Reshaping a nanobody against the FAD assembly factor SdhE

The surface this nanobody covers on SdhE, an FAD assembly factor from Oceanospirillaceae, is a largely hydrophobic patch formed by several helices, with charged side chains in and around it. The structures are models, and every statement about binding comes from a predicted score for the interface, not from an experiment.

Target sequence: MYSETDIKRLGWHCRRGMLELDVLLAPFLDQRFRSLPYEDQQRFEKLIECEDQDIFAWVMRNSEPEDPELQRIVNVILDDGQV

Starting nanobody: QVQLQESGGGLVQAGGSLRVSCAASGRPLFLYATAWFRQAPGKEREFLAAMRGLAPPEYGDSVRGRFTISRDYAKNSVDLQLDGLRPEDTAVYYCAASRNRDRVGDPSYYTYWGQGTQVTVSS

Backbone model:
């Protein structure tokens, strides 16, 4: 279970130096992370440890992660397939 | 789902400048192809400019270097700077967005549209 201290730590990690990722990941953490199933919260933490250029390519759909866990959380962040 | 809201339209004299802005809520616009179109009465919608990902902006022929599209990440907006305005630039200016970034110039490529902002250029 993620504490508010854990979420604050994740918030610092979401400040990256690539503006596109900052405006995507920080609002996701602030607005959607707490309502996720625990497994998706763990997937998000795994995602933010990846390199900026990889995360960017995945969110732009220029490539897909090989790891299904990363595939899952990228889809959740992008909210793909929902009406 | 993304919702688009245009602003910045108004009345301006020929030779003047205006900046129109397309602000989005719901999703970051950098994930989309984002375009400006305009439509004068009795005419079809005309492509003006588009941004997609990190690619250079694309422009319609009719604007001939007078219009500049740009992105503001903090405001989650795509703006169009309109310089050297002429009476024939009078139109409703529309913002449009699509998750499909492969093609840019046809209105049918875009799923999301704003309500438009009126630009009127007096002679």
């Amino acid at each position: 279970m993620y504490s508010e201290t854990d979420i604050k730590r994740l918030g610092w990690h979401c400040r990256r130096g690539m503006l596109e990722l900052d405006v995507l990941l920080a609002p996701f953490l602030d607005q959607r992370f707490r309502s996720l199933p625990y497994e998706d919260q763990q997937r998000f933490e795994k995602l933010i440890e990846c390199e900026d250029q990889d995360i960017f390519a995945w969110v732009m759909r220029n490539s897909e992660p090989e790891d299904p866990e990363l595939q899952r959380i990228v889809n959740v962040i992008l909210d793909d397939g929902q009406v | 789902q993304v919702q688009l809201q245009e602003s910045g339209g108004g009345l301006v004299q020929a030779g003047g400048s205006l900046r129109v802005s397309c602000a989005a809520s719901g999703r970051p616009l950098f994930l989309y192809a984002t375009a400006w179109f305009r439509q004068a009465p009795g005419k079809e919608r005309e492509f003006l400019a588009a941004m997609r990902g990190l690619a250079p902006p694309e422009y319609g022929d009719s604007v001939r270097g007078r219009f500049t599209i740009s992105r503001d990440y903090a405001k989650n907006s795509v703006d169009l700077q309109l310089d050297g305005l002429r009476p024939e630039d009078t139109a409703v200016y529309y913002c449009a967005a699509s998750r499909n970034r492969d093609r840019v110039g046809d209105p049918s490529y875009y799923t999301y549209w704003g309500q438009g902002t009126q630009v009127t250029v007096s002679s």

Residues are numbered sequentially along each chain, not by an antibody scheme. At the start, the binder's CDR1 laid P28, F30 and L31 across the patch, while L54 in CDR2 met target F56 and framework Y73 hydrogen-bonded to target E20. CDR3 contributed R99 and R101. Each variant was built on the working design, the best so far, and compared with it. All mutations are in the binder.

F30->I with R101->F ranked far worse. In CDR1, F30 had rested against target E20, V23, L24, F56 and M60, and in CDR3, R101 had touched target M60 and hydrogen-bonded to its backbone. The variant could not be placed reliably on the target. Isoleucine may be too small to replace the ring, but this pair alone cannot assign blame.

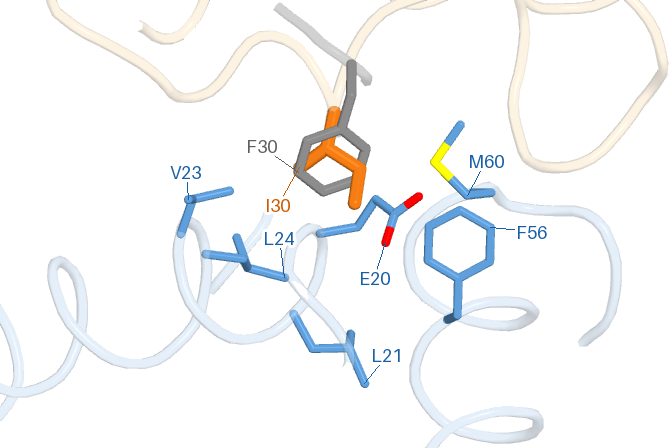
F30->I near target E20, V23, L24, F56 and M60, with the old side chain gray, the new one orange and target residues blue. Each close-up shows one of several predicted models, with close polar atoms joined by dashes; the text counts only contacts that most of the models share.

R101->F with Y109->N left predicted binding essentially unchanged, and the starting design stayed. F101 gave up the hydrogen bond but still lay against target M60, a methionine being a good partner for an aromatic ring. Position 109, also in CDR3, had no consistent contact either way. Since F101 was tolerated here, F30->I became the likelier cause of the previous drop.

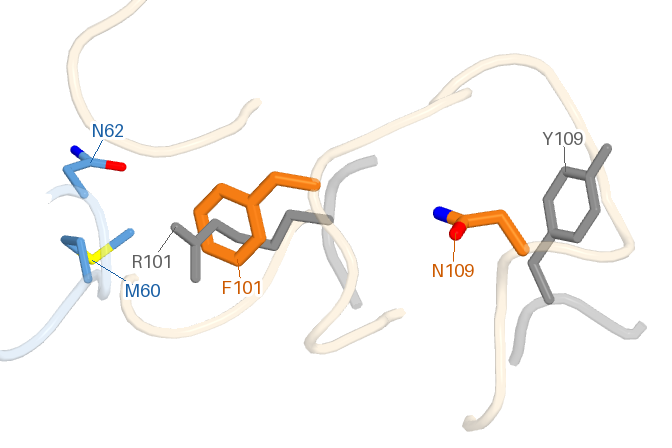
R101->F and Y109->N, with target M60 and N62.

Combining L31->F and R101->K was predicted to be very harmful. L31 had leaned on target L78, and R101 on target M60, but the new model settled on no clear arrangement. With arginine apparently dispensable at 101, the bulkier ring at 31 is the more plausible culprit, though lysine was not tested separately.

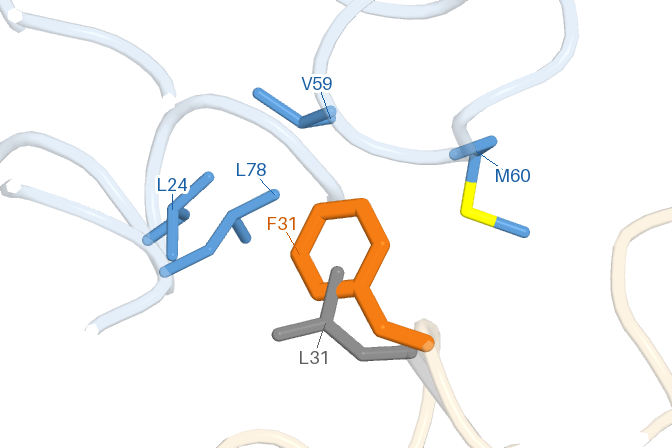
L31->F laid onto the earlier pose, with target L24, V59, M60 and L78.

With R27->Y and L54->R, predicted binding improved. R27 in CDR1 had touched target D79 but sat close to the like-charged target R32. Tyrosine removed that repulsion and settled against target L78. R54 kept leucine's contact with target F56 and added a salt bridge to target E20, while binder F30 lost touch with target L24. Either mutation could explain the gain, and both entered the working design.

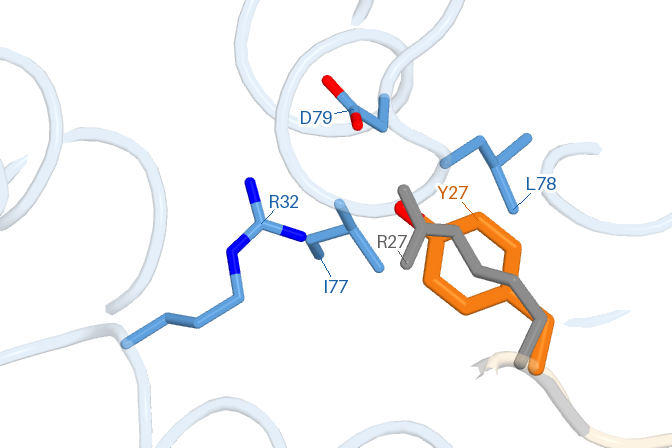
R27->Y, with target R32, I77, L78 and D79.

R54->S on its own sharply reduced predicted binding. Serine is too short to lie along target F56 and has no charge to pair with target E20, and the model no longer found a dependable binding position. Losing both roles at once probably explains the size of the drop.

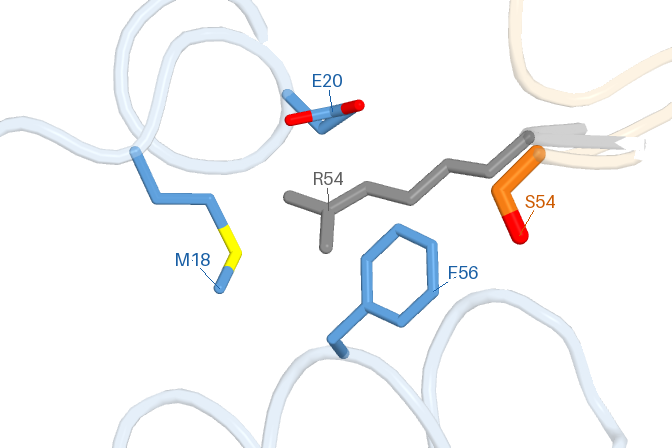
R54->S laid onto the earlier pose, with target M18, E20 and F56.

The variant carrying Y27->I and R54->K was inferior by the score. Where tyrosine had rested on target L78, isoleucine only grazed target I77. Lysine still met target F56 but, despite its positive charge, formed no salt bridge with target E20. Arginine's longer reach and broader charged tip may matter here, although the two losses cannot be separated.

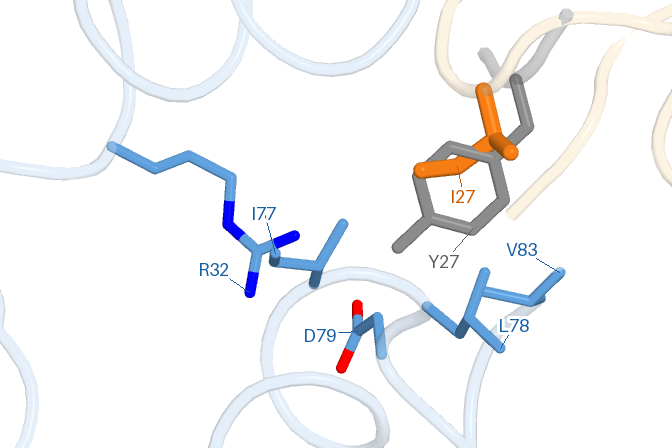
Y27->I, with target R32, I77, L78, D79 and V83.

P28->M was predicted to be strongly deleterious. The proline had fitted against target V23 and L24, and with methionine the complex became uncertain. Both residues are nonpolar, so hydrophobicity was evidently not enough. Proline's compact ring also restricts the backbone, which may hold CDR1 in a useful shape.

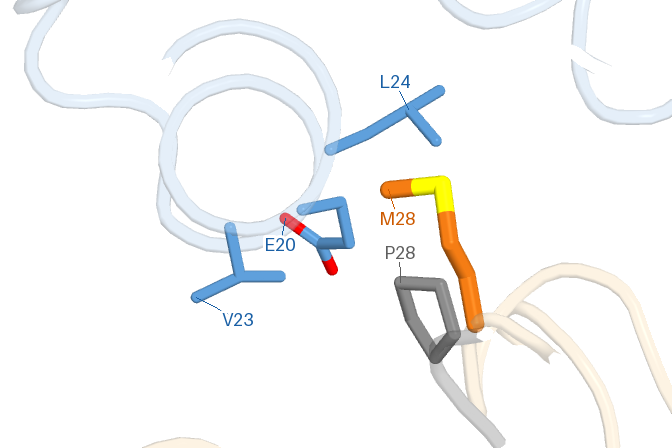
P28->M laid onto the earlier pose, with target E20, V23 and L24.

F30->Y together with R99->Q ranked much worse. In the working design, F30 sat among target E20, V23, F56 and M60, while R99 formed a salt bridge with target D80 and a hydrogen bond to the backbone of target L78. No trustworthy model of the complex emerged. A hydroxyl could be awkward in that mostly nonpolar space, and glutamine cannot form the salt bridge, so both are suspects.

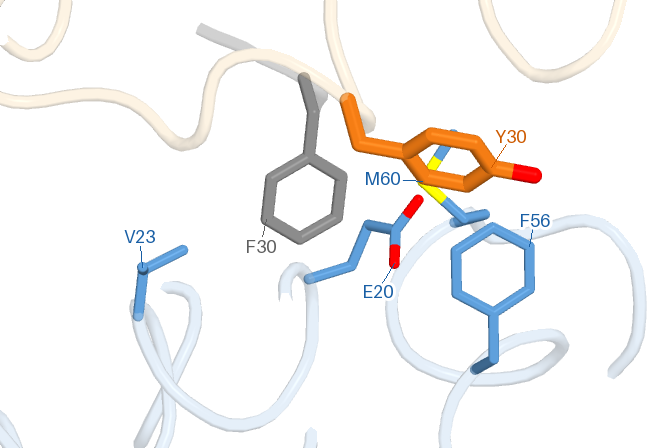
F30->Y laid onto the earlier pose, with target E20, V23, F56 and M60.

Predicted binding fell steeply with L31->E. Leucine had been nestled against target V59 and L78, whereas the glutamate variant had no well-defined place on the target. Burying a carboxylate among hydrocarbon side chains means stripping off its water with little in return, a likely reason for the result.

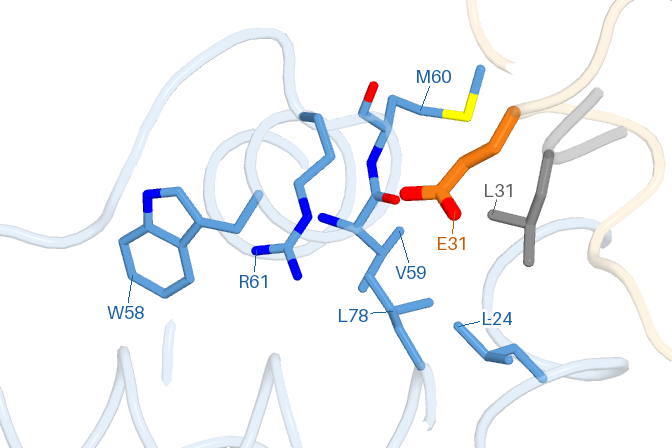
L31->E laid onto the earlier pose, with target L24, V59, M60 and L78.

R54->K paired with R99->H was far inferior by the score. The two arginines had formed salt bridges to target E20 and D80, respectively, and without them the binder's placement was unresolved. K54 had earlier appeared in a variant that stayed docked, which hints that the short, mostly uncharged histidine at 99 added to the damage.

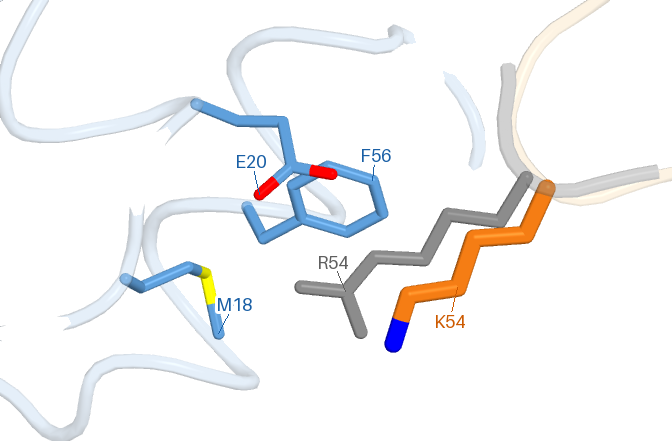
R54->K laid onto the earlier pose, with target M18, E20 and F56.

G53->E and R99->D together were predicted to be highly harmful. G53 in CDR2 had only brushed target M60, while R99 had engaged target L78 and D80. The variant gave no convincing complex. Aspartate would turn the attraction to target D80 into repulsion, and the new glutamate may have been unwelcome too.

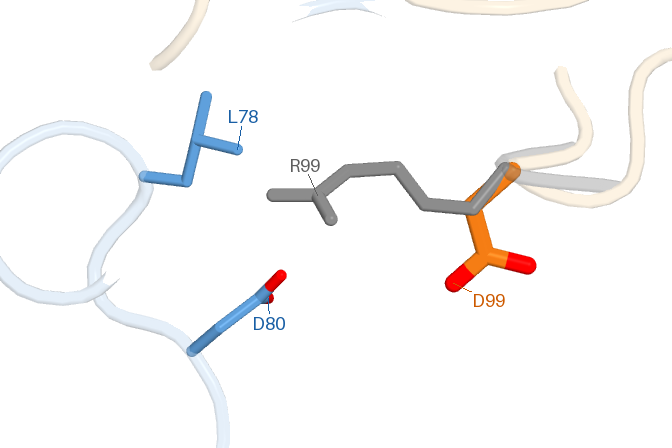
R99->D laid onto the earlier pose, with target L78 and D80.

G53->V ranked better and joined the working design. Glycine has no side chain and had scarcely reached target M60, but valine made contact with target E20, F56 and M60, apparently filling an empty space. Elsewhere, binder Y27 gained a hydrogen bond to target D79, and binder F30 recovered its contact with target L24. As the only mutation, valine can take the credit.

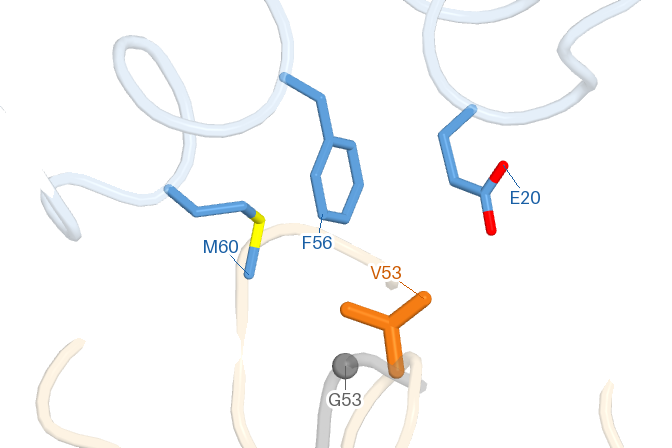
G53->V, with target E20, F56 and M60.

R54->L, a return to the starting residue, greatly reduced predicted binding. This variant stayed docked and leucine still touched target F56, but the salt bridge to target E20 was gone. That makes it good evidence that nonpolar contact is only part of what arginine contributes here.

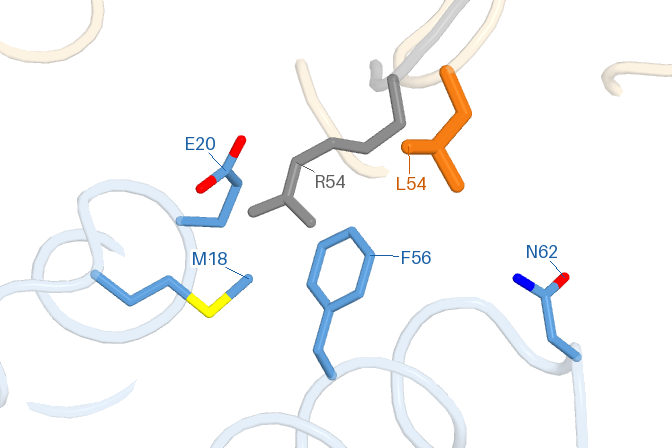
R54->L, with target M18, E20, F56 and N62.

V53->L was predicted to be deleterious. Leucine touched the same target residues as valine, namely E20, F56 and M60. However, binder R54 lost its salt bridge to target E20, and binder L31 lost contact with target V59. The larger side chain seems to have nudged its neighbors out of position.

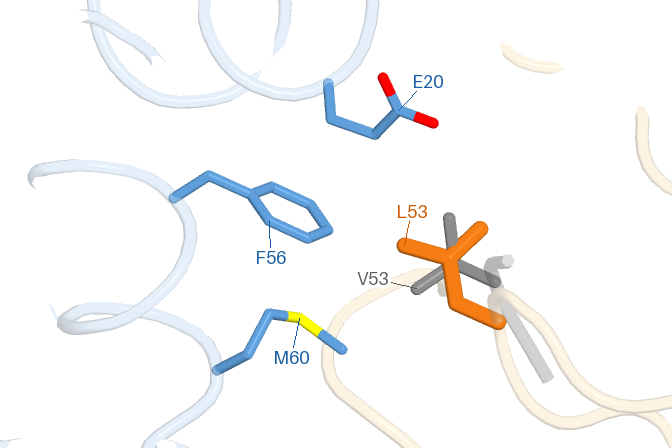
V53->L, with target E20, F56 and M60.

The combination of A55->E and R101->F was superior by the score, and both were carried forward. Position 55 in CDR2 made no lasting contact as either residue. F101 stayed on target M60 but lacked arginine's hydrogen bonds to that residue's backbone and to target N62. Binder R99 gained a hydrogen bond to the backbone of target V59, while binder Y27 left target L78. These shifts do not clearly explain the gain, and neither mutation was tested alone.

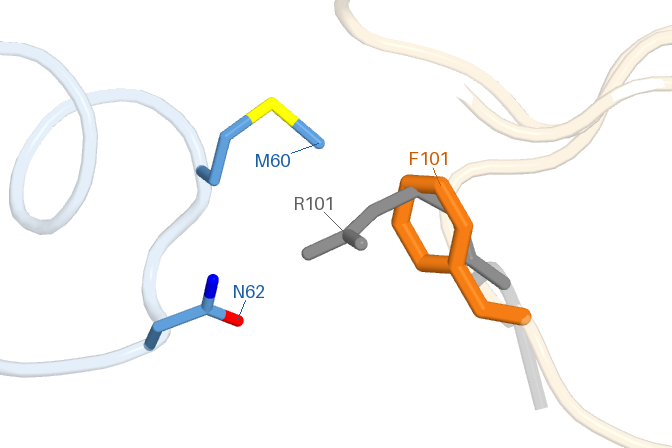
R101->F, with target M60 and N62.

F30->L with Y112->S ranked far below the working design. F30 had spanned target E20, V23, L24, F56 and M60, whereas Y112 in CDR3 only skimmed target Q82 and V83. The model could not position the variant with confidence. The lost ring at 30 is the likelier cause, given how much it had covered, though the serine cannot be cleared.

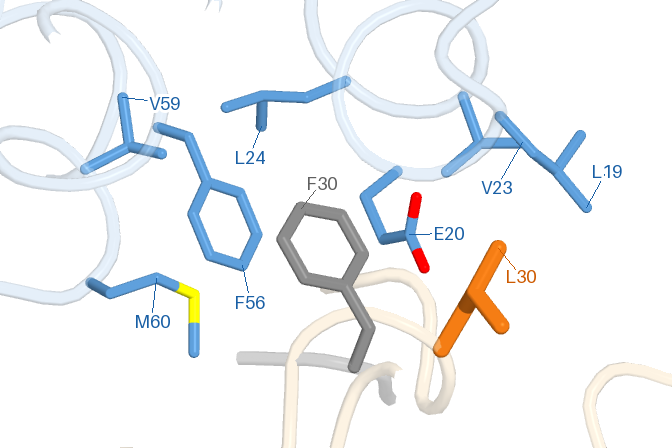
F30->L, with target E20, V23, L24, F56 and M60.

S98->T plus Y109->N was predicted to be neutral, and the working design was retained. Neither CDR3 position had a persistent contact with the target before or after. Modest changes away from the contact surface seem to offer little to gain or lose.

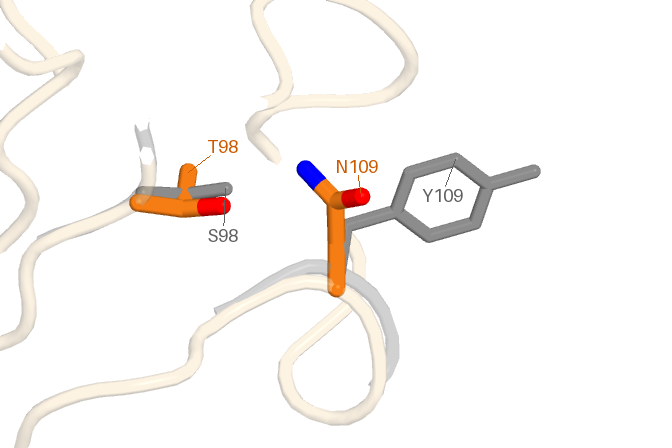
S98->T and Y109->N, with no target residue close enough to be drawn.

For L31->H, predicted binding was drastically reduced. Leucine's contacts with target V59 and L78 gave way to an uncertain complex. Histidine is flat and polar, and taken with the glutamate and phenylalanine variants, it suggests that this spot needs both the shape and the nonpolar character of leucine.

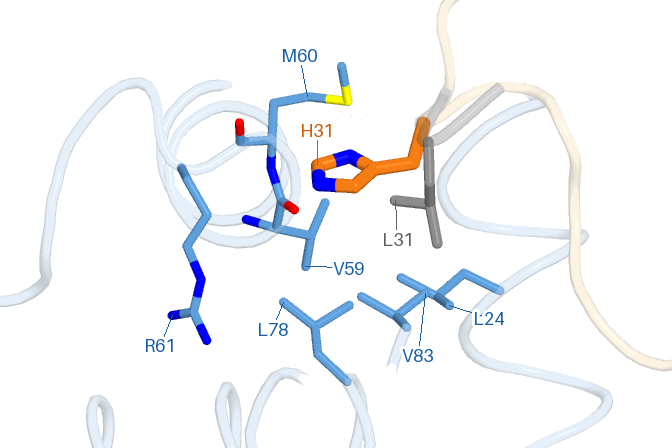
L31->H laid onto the earlier pose, with target L24, V59, M60 and L78.

Y32->V with R99->Y was predicted to be severely deleterious. Binder Y32 in CDR1 had rested on target V83. R99 by now also touched V83 and hydrogen-bonded to the backbone of target V59, despite lying near the positive target R61. The variant had no reliable docking position. Valine may not reach V83, and tyrosine may not reproduce arginine's hydrogen bond, but their effects cannot be untangled.

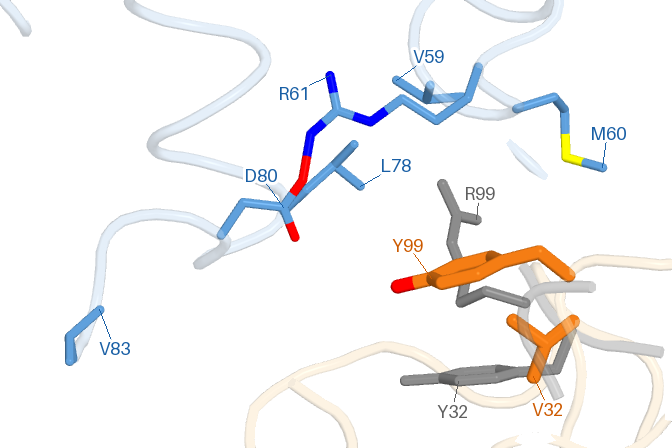
R99->Y and Y32->V, with target V59, M60, R61, L78, D80 and V83.

The best design overall carried R27->Y, G53->V, L54->R, A55->E and R101->F. It ranked far better than the start, with a confidently predicted interface.

Final nanobody: QVQLQESGGGLVQAGGSLRVSCAASGYPLFLYATAWFRQAPGKEREFLAAMRVREPPEYGDSVRGRFTISRDYAKNSVDLQLDGLRPEDTAVYYCAASRNFDRVGDPSYYTYWGQGTQVTVSS

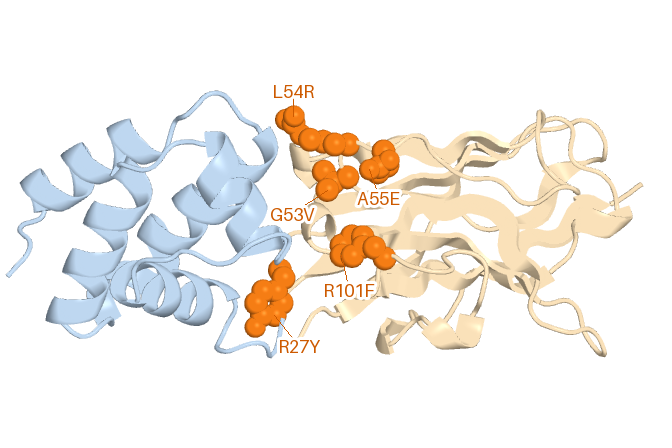
The whole final complex, with the target pale blue, the binder pale orange and the side chains that differ from the start as orange spheres.

On this target, the predictions favor a closely fitted nonpolar core in CDR1: proline at 28 against target V23 and L24, phenylalanine at 30 reaching across to target F56 and M60, and leucine at 31 against target V59 and L78. Every variant that altered these ranked far worse, though position 30 was never changed alone. Avoid polar or charged residues at 31, and do not assume that one hydrophobic residue can stand in for another.

In CDR2, the models favor valine at 53, where glycine appears too small and leucine too large, next to arginine at 54, which pairs with target E20 while lying against target M18 and F56. Avoid losing that salt bridge, whether directly or by crowding it. Framework Y73 also hydrogen-bonds to target E20, but was never varied.

Around the edge, the evidence comes from paired mutations and is less certain. The predictions lean toward tyrosine at 27, near target D79 and V83, and toward keeping tyrosine at 32 and arginine at 99. Position 101 accepts phenylalanine against target M60, and the best design also has glutamate at 55 for reasons the contacts do not reveal. The mild changes tried at 98 and 109 are predicted to be harmless, so the fit of CDR1 and CDR2 deserves attention first.